# Mutating a minibinder against a DUF4468 domain-containing protein

The target is a DUF4468 domain-containing protein from Thermocrinis.

Target sequence: MESKAILKGLILGLVLFQTAIGGEVCLSELKNPYPDDYLDYALRRTVERAFLQAGERLRCGEGSEKVTVEVLEYKDIPTGLSPFQRVNSYNLFLSFELKTQSKSYKYSVAVPYFLPSWGQGDLPKRSALEDALGIIYPRLIEDLIRR

Starting binder sequence: QRRRVDLSRRQARELRRIARENRGDEDEIEFLVKVGDEYYVVIVLPDDDDDDDDDFRFRYRPYRRR

Structure prediction before any mutation:
């Protein structure tokens, strides 16, 4: 009786067990009615990373769980308006919904930022968006683990 | 030493306004708030529309920007 055959069986068993630990998820649709391509990128990245962190694999195919993301609100909310002052600070408000086969989740976050005075373009808003997604991320992971 | 986060009245009023205006189908909004030189994530619980306003209900944790 060759001990090599028993060892090969154990190695194959471990590989098959490891590949079956997590399920397969496909982010089949991301709906963003807002004209901000960076939002599409950042939100997709955040949701996909959260699934990976929760132990899932990202794969579209038969048997995968298809999930969708929809941006519900993406807007600038003025901070402390005054009739005699120009508004130069906002809260970036982001709300989105993640729909899985078992449950839907809604996330809402507000992050302060200042409008650029000049020469900064979209950097303050993009930084605020990254903070917003960073705030949601640990909660998103926990929700996905518990689903 | 600062074991508790005390929002200013202006900060608390602003958070309540935003939550009220945007809570349609969402009861829980996470806010990034600067208190002194530090950032916190503040969660505003659903509005108590009545007069029990001595306890502003929220949860918070420190936040480090990346």
């Amino acid at each position: 009786m060759e001990s090599k055959a028993i060892l090969k069986g154990l190695i194959l068993g471990l590989v098959l067990f490891q590949t079956a630990i997590g399920g397969e998820v496909c982010l089949s649709e991301l709906k963003n009615p807002y004209p901000d391509d960076y939002l599409d990128y950042a939100l997709r990245r955040t949701v996909e990373r959260a699934f990976l962190q929760a132990g899932e694999r990202l794969r579209c195919g038969e048997g995968s769980e298809k999930v969708t993301v929809e941006v519900l609100e993406y807007k600038d909310i003025p901070t402390g308006l005054s009739p005699f002052q120009r508004v130069n600070s906002y809260n970036l408000f982001l709300s989105f919904e993640l729909k899985t086969q078992s449950k839907s989740y809604k996330y809402s976050v507000a992050v302060p930022y200042f409008l650029p005075s000049w020469g900064q373009g979209d950097l303050p808003k993009r930084s605020a968006l990254e903070d917003a997604l960073g705030i949601i991320y640990p909660r998103l992971i926990e929700d996905l683990i518990r689903r | 030493q600062r074991r508790r986060v005390d929002l200013s009245r202006r900060q608390a009023r602003e958070l309540r306004r935003i939550a009220r205006e945007n809570r349609g189908d969402e009861d829980e909004i996470e806010f990034l708030v600067k208190v002194g030189d530090e950032y916190y994530v503040v969660i505003v619980l659903p509005d108590d529309d009545d007069d029990d306003d001595d306890d502003f209900r929220f949860r918070y944790r420190p936040y480090r920007r990346r």

All structures and all effects on binding described here are computed by a structure prediction model, and none is measured.

1. The mutation R17M leaves predicted binding essentially unchanged from the starting design, which serves as the reference until a design improves on it. Arg17, in the binder's first helix, only grazes target Ile77 and Pro78, and methionine makes no lasting contact. The salt bridge from binder Glu28 to target Arg139 also disappears, at no evident cost.

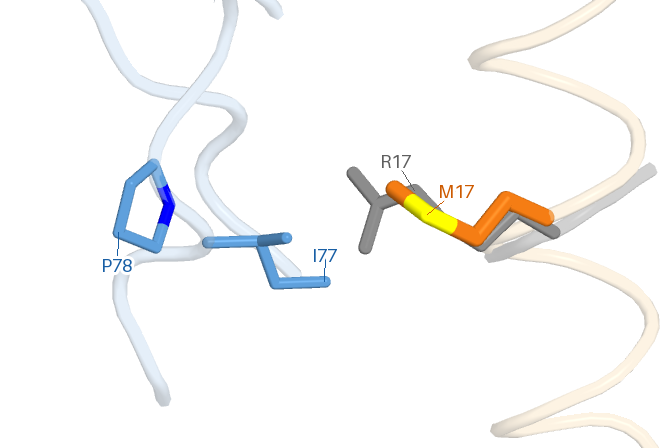
R17M near target Ile77 and Pro78, with the old side chain in gray, the new one in orange and target residues in blue. Only one of the repeated predictions is pictured each time, with dashes for its possible hydrogen bonds; the text follows the consensus of the predictions, so the two can differ.

2. With E14H and R61V, predicted binding is greatly reduced. In the reference, Glu14 of the binder's helix brushes target Pro78, Thr79, Gly80 and Asn91, while Arg61 of its third strand hydrogen-bonds to the backbone of target Ile135. A valine side chain cannot form that bond, but the mutant cannot be placed reliably on the target, so the cause remains open.

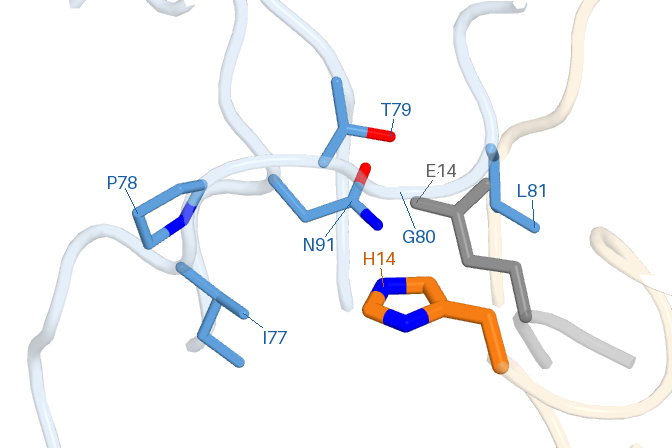
E14H beside target Ile77, Pro78, Thr79, Gly80 and Asn91.

3. R17I is predicted to be neutral. Isoleucine gives up the arginine's faint contact with target Ile77 and Pro78. Elsewhere, binder Ile29 gains contact with target Val109, and binder Glu28 again loses its salt bridge. Position 17 seems too peripheral for a hydrophobic side chain to help.

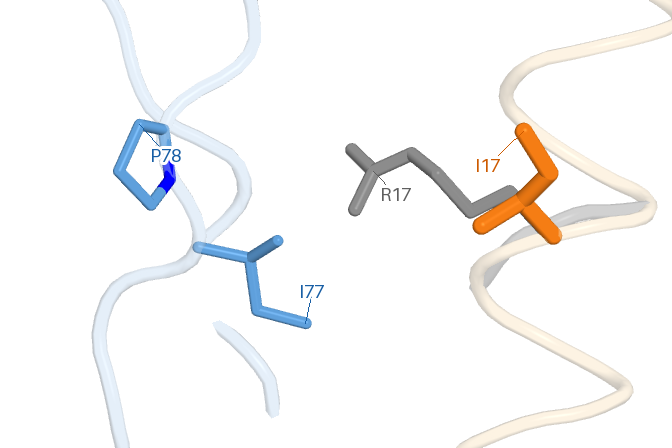
R17I with target Ile77 and Pro78.

4. E30Y improves predicted binding. Position 30 lies in the binder's first strand, whose backbone hydrogen-bonds to that of target Ser108 and Ala110. Glutamate touches Ile135 and forms a salt bridge with Arg139, both in a target helix. Tyrosine keeps the strand pairing, lies against target Val109, Ile135, Ile136 and Arg139, and hydrogen-bonds to the arginine. Its ring probably covers this largely hydrophobic patch better than a carboxylate can. This design becomes the reference.

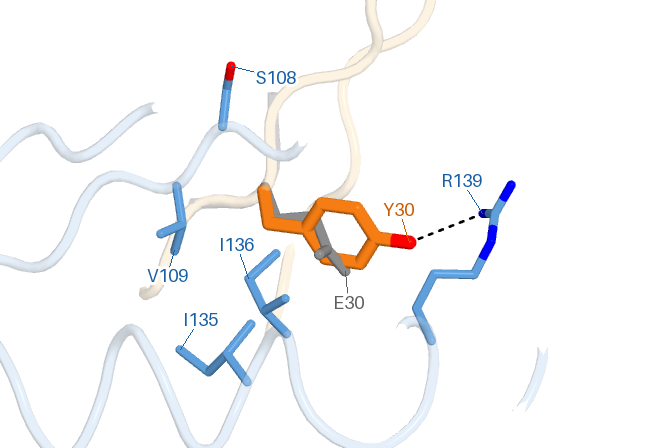
E30Y among target Ser108, Val109, Ile135, Ile136 and Arg139.

5. Adding I29M and Y39W is favored by the calculation. In the binder's first strand, Met29 rests against target Phe93 and Ser108, as isoleucine does. In its second strand, Trp39 reaches target Pro112, whereas tyrosine has no regular partner. Binder Ile18 also gains contact with target Phe93, and binder Glu26 engages target Lys106 and Ser108, although binder Asp27 leaves that lysine and Tyr30 loses its side-chain hydrogen bond. Added nonpolar contact may explain the gain, but neither mutation can be credited alone. Both join E30Y in the new reference.

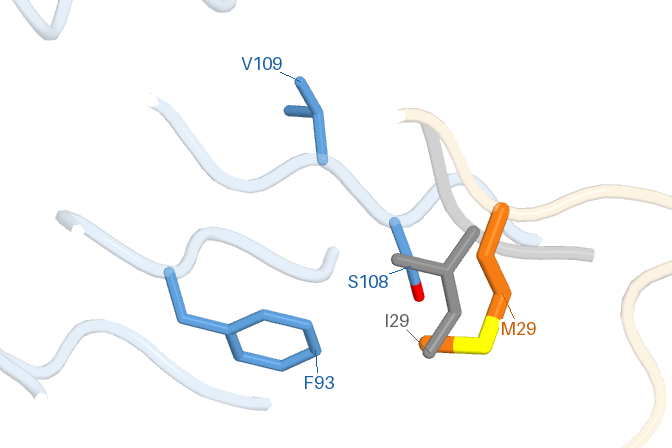
I29M beside target Phe93, Ser108 and Val109.

6. The design carrying E26Y and E28F is predicted to bind worse. These binder loop glutamates form salt bridges with target Lys106 and Arg139, respectively. The aromatic replacements still touch those residues, and hydrogen bonds form from Tyr26 to target Ser95 and from the Phe28 backbone to target Ser108. The charge pairing is gone, however, including that of binder Asp27 with target Arg139. This basic part of the target appears to prefer an acidic loop.

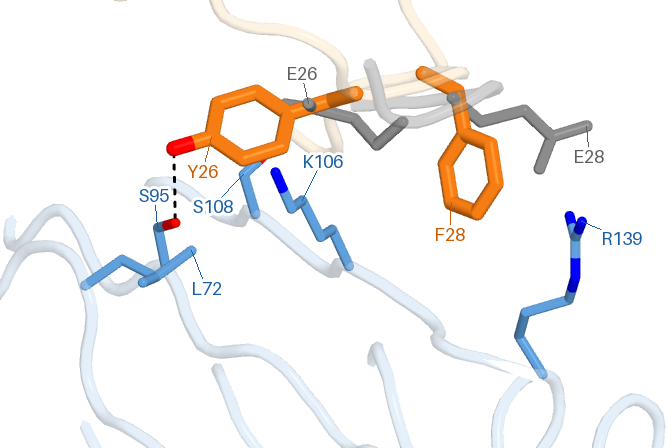
E26Y and E28F with target Ser95, Lys106, Ser108 and Arg139.

7. N22Q with M29S is predicted to be strongly deleterious. Asn22, in the binder's helix, hydrogen-bonds to target Lys75 and contacts Phe93; the longer glutamine bonds to target Glu73 instead. Binder Ser29 loses Phe93 too and merely skims target Ser108, while binder Ile18 parts from target Ile77. Uncovering the phenylalanine ring is a plausible cause, to which both mutations could contribute.

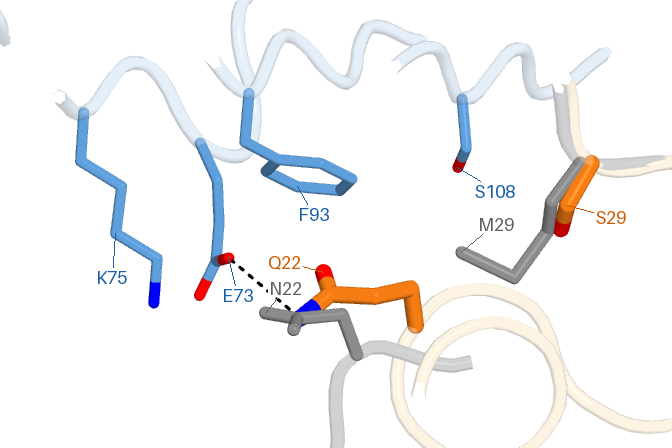
N22Q and M29S near target Glu73, Lys75, Phe93 and Ser108.

8. Y63F reduces predicted binding. The ring, in the binder's C-terminal loop, still lies against target Asp131 and Ile135, but without the hydroxyl it cannot hydrogen-bond to the aspartate. Binder Glu26 and Asp27 also lose contacts, and binder Arg59 approaches the like-charged target Arg139. Since only the hydroxyl is removed, its hydrogen bond probably helps to seat the binder.

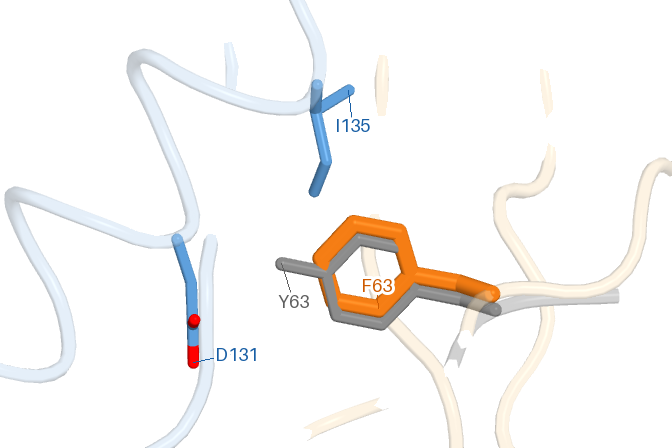
Y63F beside target Asp131 and Ile135.

9. The calculation strongly disfavors I18L combined with M29N. Ile18, in the binder's helix, spans target Ile77 and Phe93, whereas leucine retains only Phe93. The shorter, polar Asn29 of the binder loses that ring and scarcely meets target Ser108. Binder Asn22 and Glu26 lose hydrogen bonds as well. As in design 7, the result suggests that position 29 needs a hydrophobic side chain, though the accompanying mutation may share the blame.

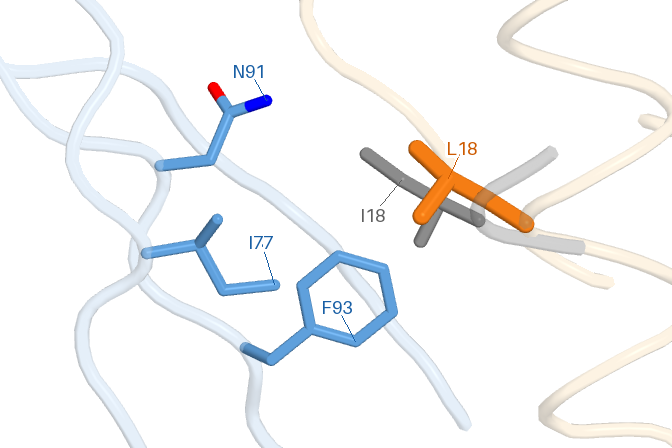
I18L with target Ile77, Asn91 and Phe93.

10. With E26D and Y30L, predicted binding is reduced. Binder Asp26, a methylene shorter than glutamate, no longer holds target Lys106 or Ser108, and binder Asp27 switches from target Arg139 to Lys106. Leucine at position 30 preserves the strand pairing and contact with target Val109 and Ile135, but misses Ile136 and Arg139. Lost reach at either position could account for the decline.

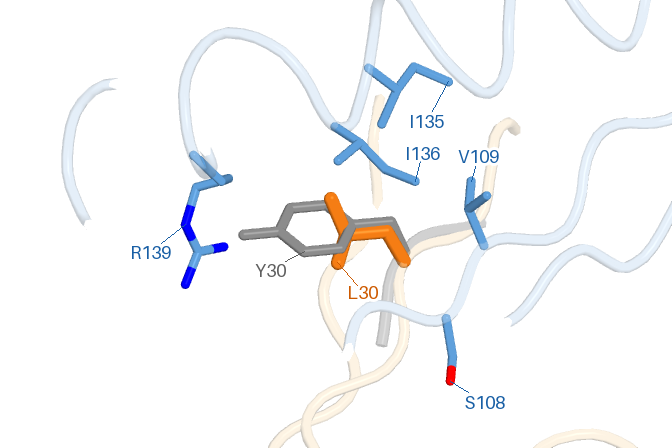
Y30L among target Ser108, Val109, Ile135, Ile136 and Arg139.

11. A design with L32A and R65Q is predicted to bind much worse. Leu32, in the binder's first strand, nestles against target Val111, Pro112 and Ile135; alanine keeps only Val111 and the backbone bonding to Ala110. Near the binder's C-terminus, glutamine forfeits Arg65's salt bridge to target Asp131 and its hydrogen bond to the Pro112 backbone. Hydrophobic and electrostatic contacts are lost together, so their shares cannot be separated.

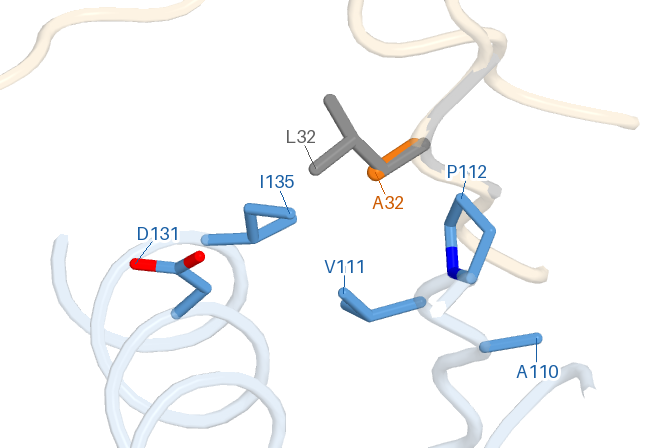
L32A near target Ala110, Val111, Pro112, Asp131 and Ile135.

12. D53P is neither favored nor disfavored by the calculation. Neither aspartate nor proline at this binder loop position has persistent contact with the target, which probably explains why removing a charge and constraining the backbone matter so little.

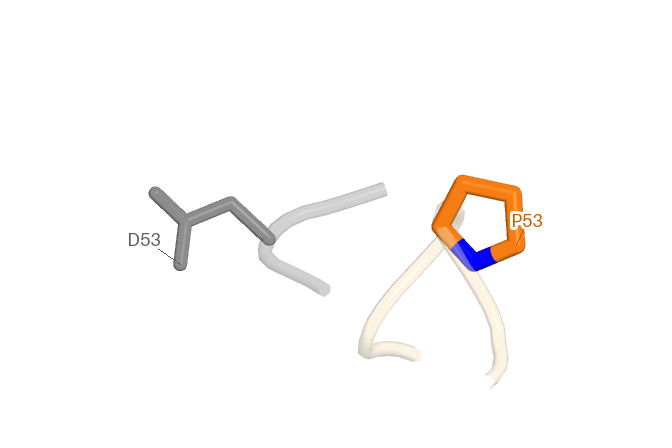
D53P, with the old binder laid onto the new pose and no target residue near enough to draw.

13. After A12T, predicted binding is about the same. This position in the binder's helix stays out of the interface with either side chain, so the added hydroxyl and methyl groups find no partner on the target.

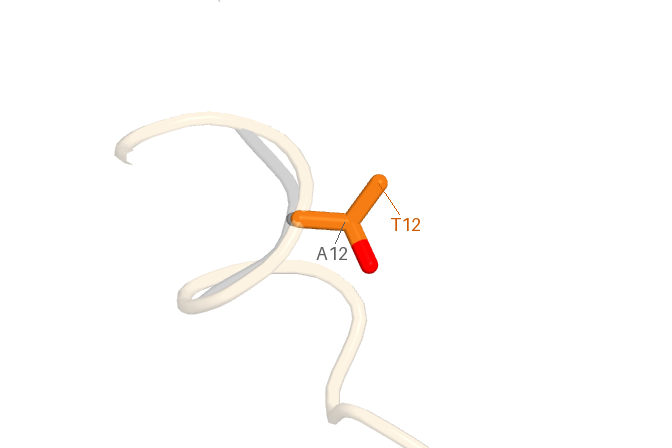
A12T, with no target residue near enough to draw.

14. D27E together with F31Y sharply reduces predicted binding. Binder residue 27 trades its salt bridge with target Arg139 for contact with Lys106. In the binder's first strand, Tyr31 touches target Ala110 just as phenylalanine does, but the contacts of the binder's helix change: Glu14 gains a hydrogen bond to target Asn91, Ile18 loses target Ile77, and Asn22 loses target Lys75. The added hydroxyl may disturb the seating of the helix, although the direct contacts do not explain so large a loss.

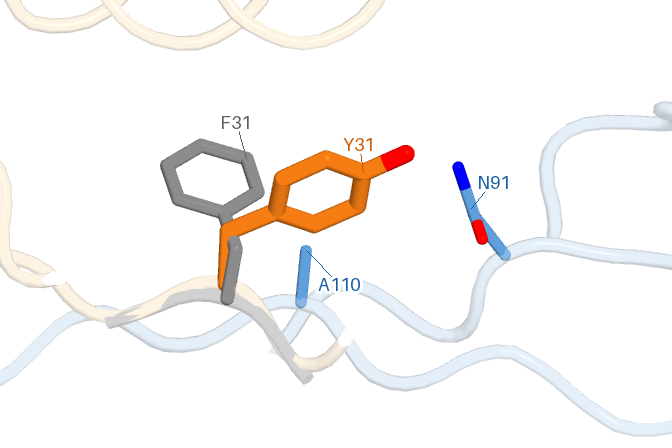
F31Y beside target Asn91 and Ala110.

15. The pair N22M and F31D is heavily disfavored by the calculation. No dependable model of the complex emerges, so the new contacts are unknown. Methionine lacks the amide with which binder Asn22 bonds to target Lys75, and aspartate puts a charge where binder Phe31 covers target Ala110. Either change could be damaging.

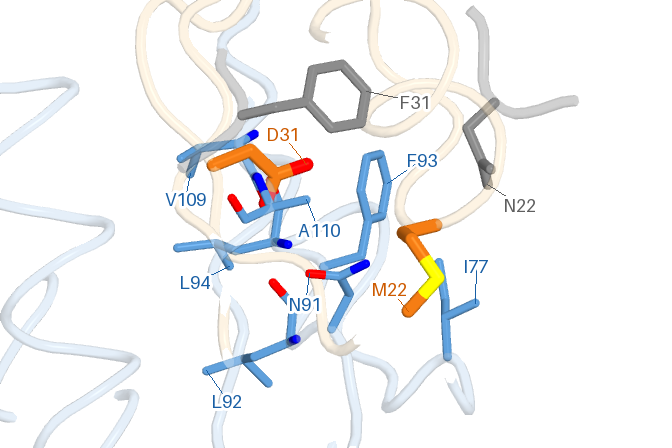
N22M and F31D laid onto the reference pose, near target Ile77, Asn91, Phe93, Val109 and Ala110.

16. D27P is predicted to be neutral. Proline gives up the binder loop aspartate's salt bridge and only brushes target Arg139. That bridge seems dispensable, perhaps because binder Glu28 pairs with the same arginine. Its loss alone is therefore unlikely to explain design 14.

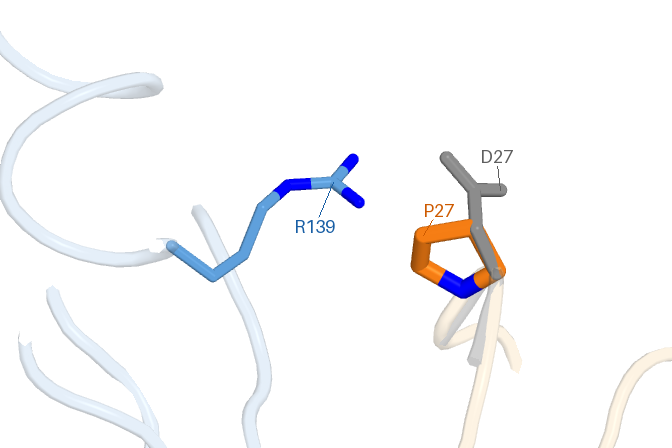
D27P next to target Arg139.

17. R66Q leaves predicted binding much as it is. The binder's last residue makes only glancing contact, with target Asp131 as arginine and with target Ser127 as glutamine, so its charge appears unimportant. Binder Leu32 picks up contact with Asp131, without evident benefit.

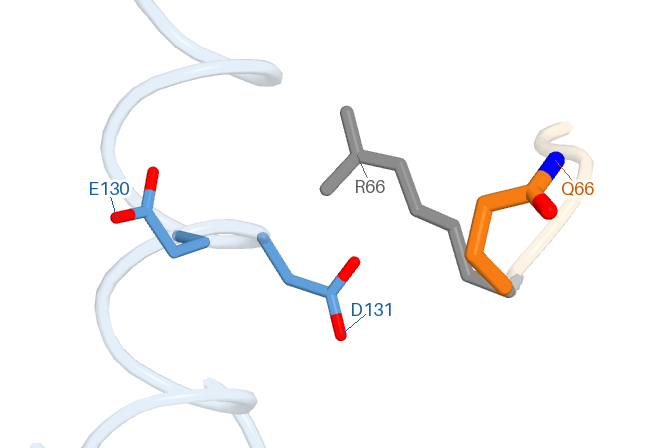
R66Q near target Glu130 and Asp131.

18. I18R is predicted to be highly deleterious. In the binder's helix, arginine abandons the isoleucine's contacts with target Ile77 and Phe93 and forms a salt bridge with target Glu73. Binder Asn22 also loses its bond to target Lys75. This single mutation suggests that a new charge pair cannot replace hydrophobic contact at position 18.

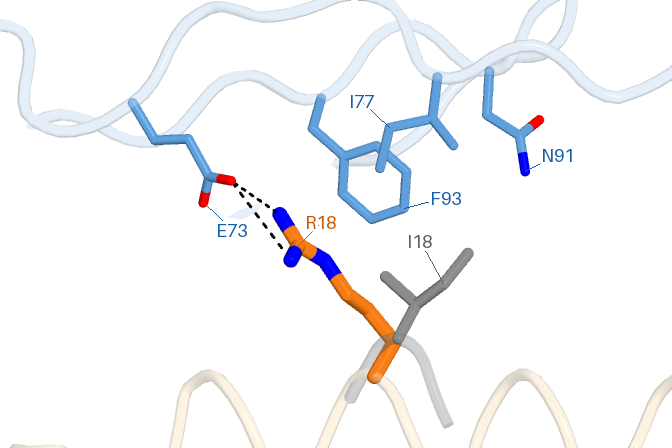
I18R with target Glu73, Ile77, Asn91 and Phe93.

19. Combining E14Y and Y30Q gives a design predicted to bind far worse. Binder Tyr14 forms a hydrogen bond to target Asn91, where glutamate only grazes target Ile77 and Pro78. Binder Gln30 keeps the strand pairing and target Ile135, but loses Val109, Ile136 and Arg139. Binder Ile18 and Glu26 also shed contacts. The result fits a preference for a large ring at position 30, though E14Y may contribute.

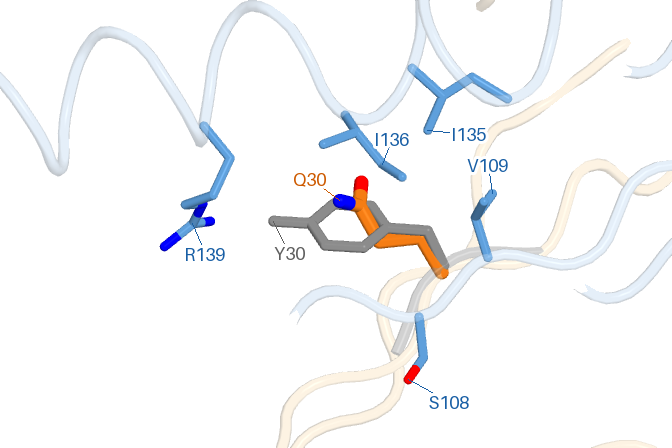
Y30Q among target Ser108, Val109, Ile135, Ile136 and Arg139.

The best design overall is design 5, which carries I29M, E30Y and Y39W. It is predicted to bind far better than the starting design, and its interface is modelled with confidence.

Final binder sequence: QRRRVDLSRRQARELRRIARENRGDEDEMYFLVKVGDEWYVVIVLPDDDDDDDDDFRFRYRPYRRR

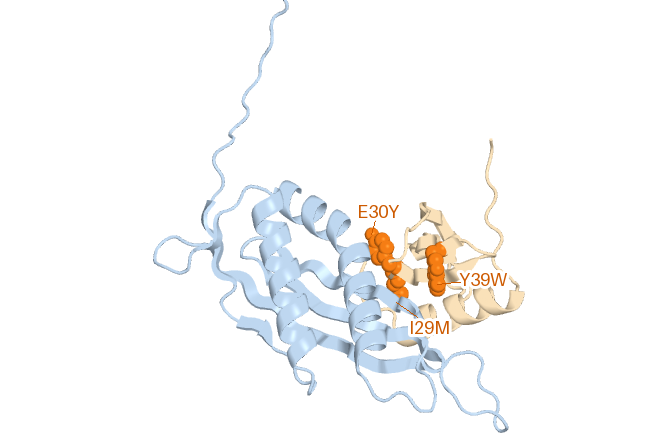
The whole final complex, with the target in pale blue, the binder in pale orange and the side chains that differ from the start as orange spheres.

For this target, the predictions favor a binder strand that pairs with the backbone of target Ser108 and Ala110 and carries large hydrophobic side chains on both faces. On one face, binder Tyr30 covers target Val109, Ile135, Ile136 and Arg139, and is the clearest individual gain. Binder Leu32, Trp39 and Val41 extend the nonpolar surface across target Val111, Pro112 and Ile135. On the other face, binder Met29 and Phe31, with Ile18 from the helix, cover target Ile77, Phe93 and Ala110.

Around this core, the calculation favors polar groups of suitable reach: binder Asn22 for target Lys75, an acidic binder loop with Glu26 and Glu28 for target Lys106 and Arg139, and binder Tyr63 and Arg65 for target Asp131. Single mutations support the preferences at binder positions 18, 30 and 63; the others rest on paired mutations or modelled contacts.

The predictions argue against small, polar or charged replacements in the hydrophobic core, aromatic replacements for the loop glutamates, and removal of the Tyr63 hydroxyl. The substitutions tried at binder positions 12, 17, 53 and 66, and proline at 27, make little difference to predicted binding.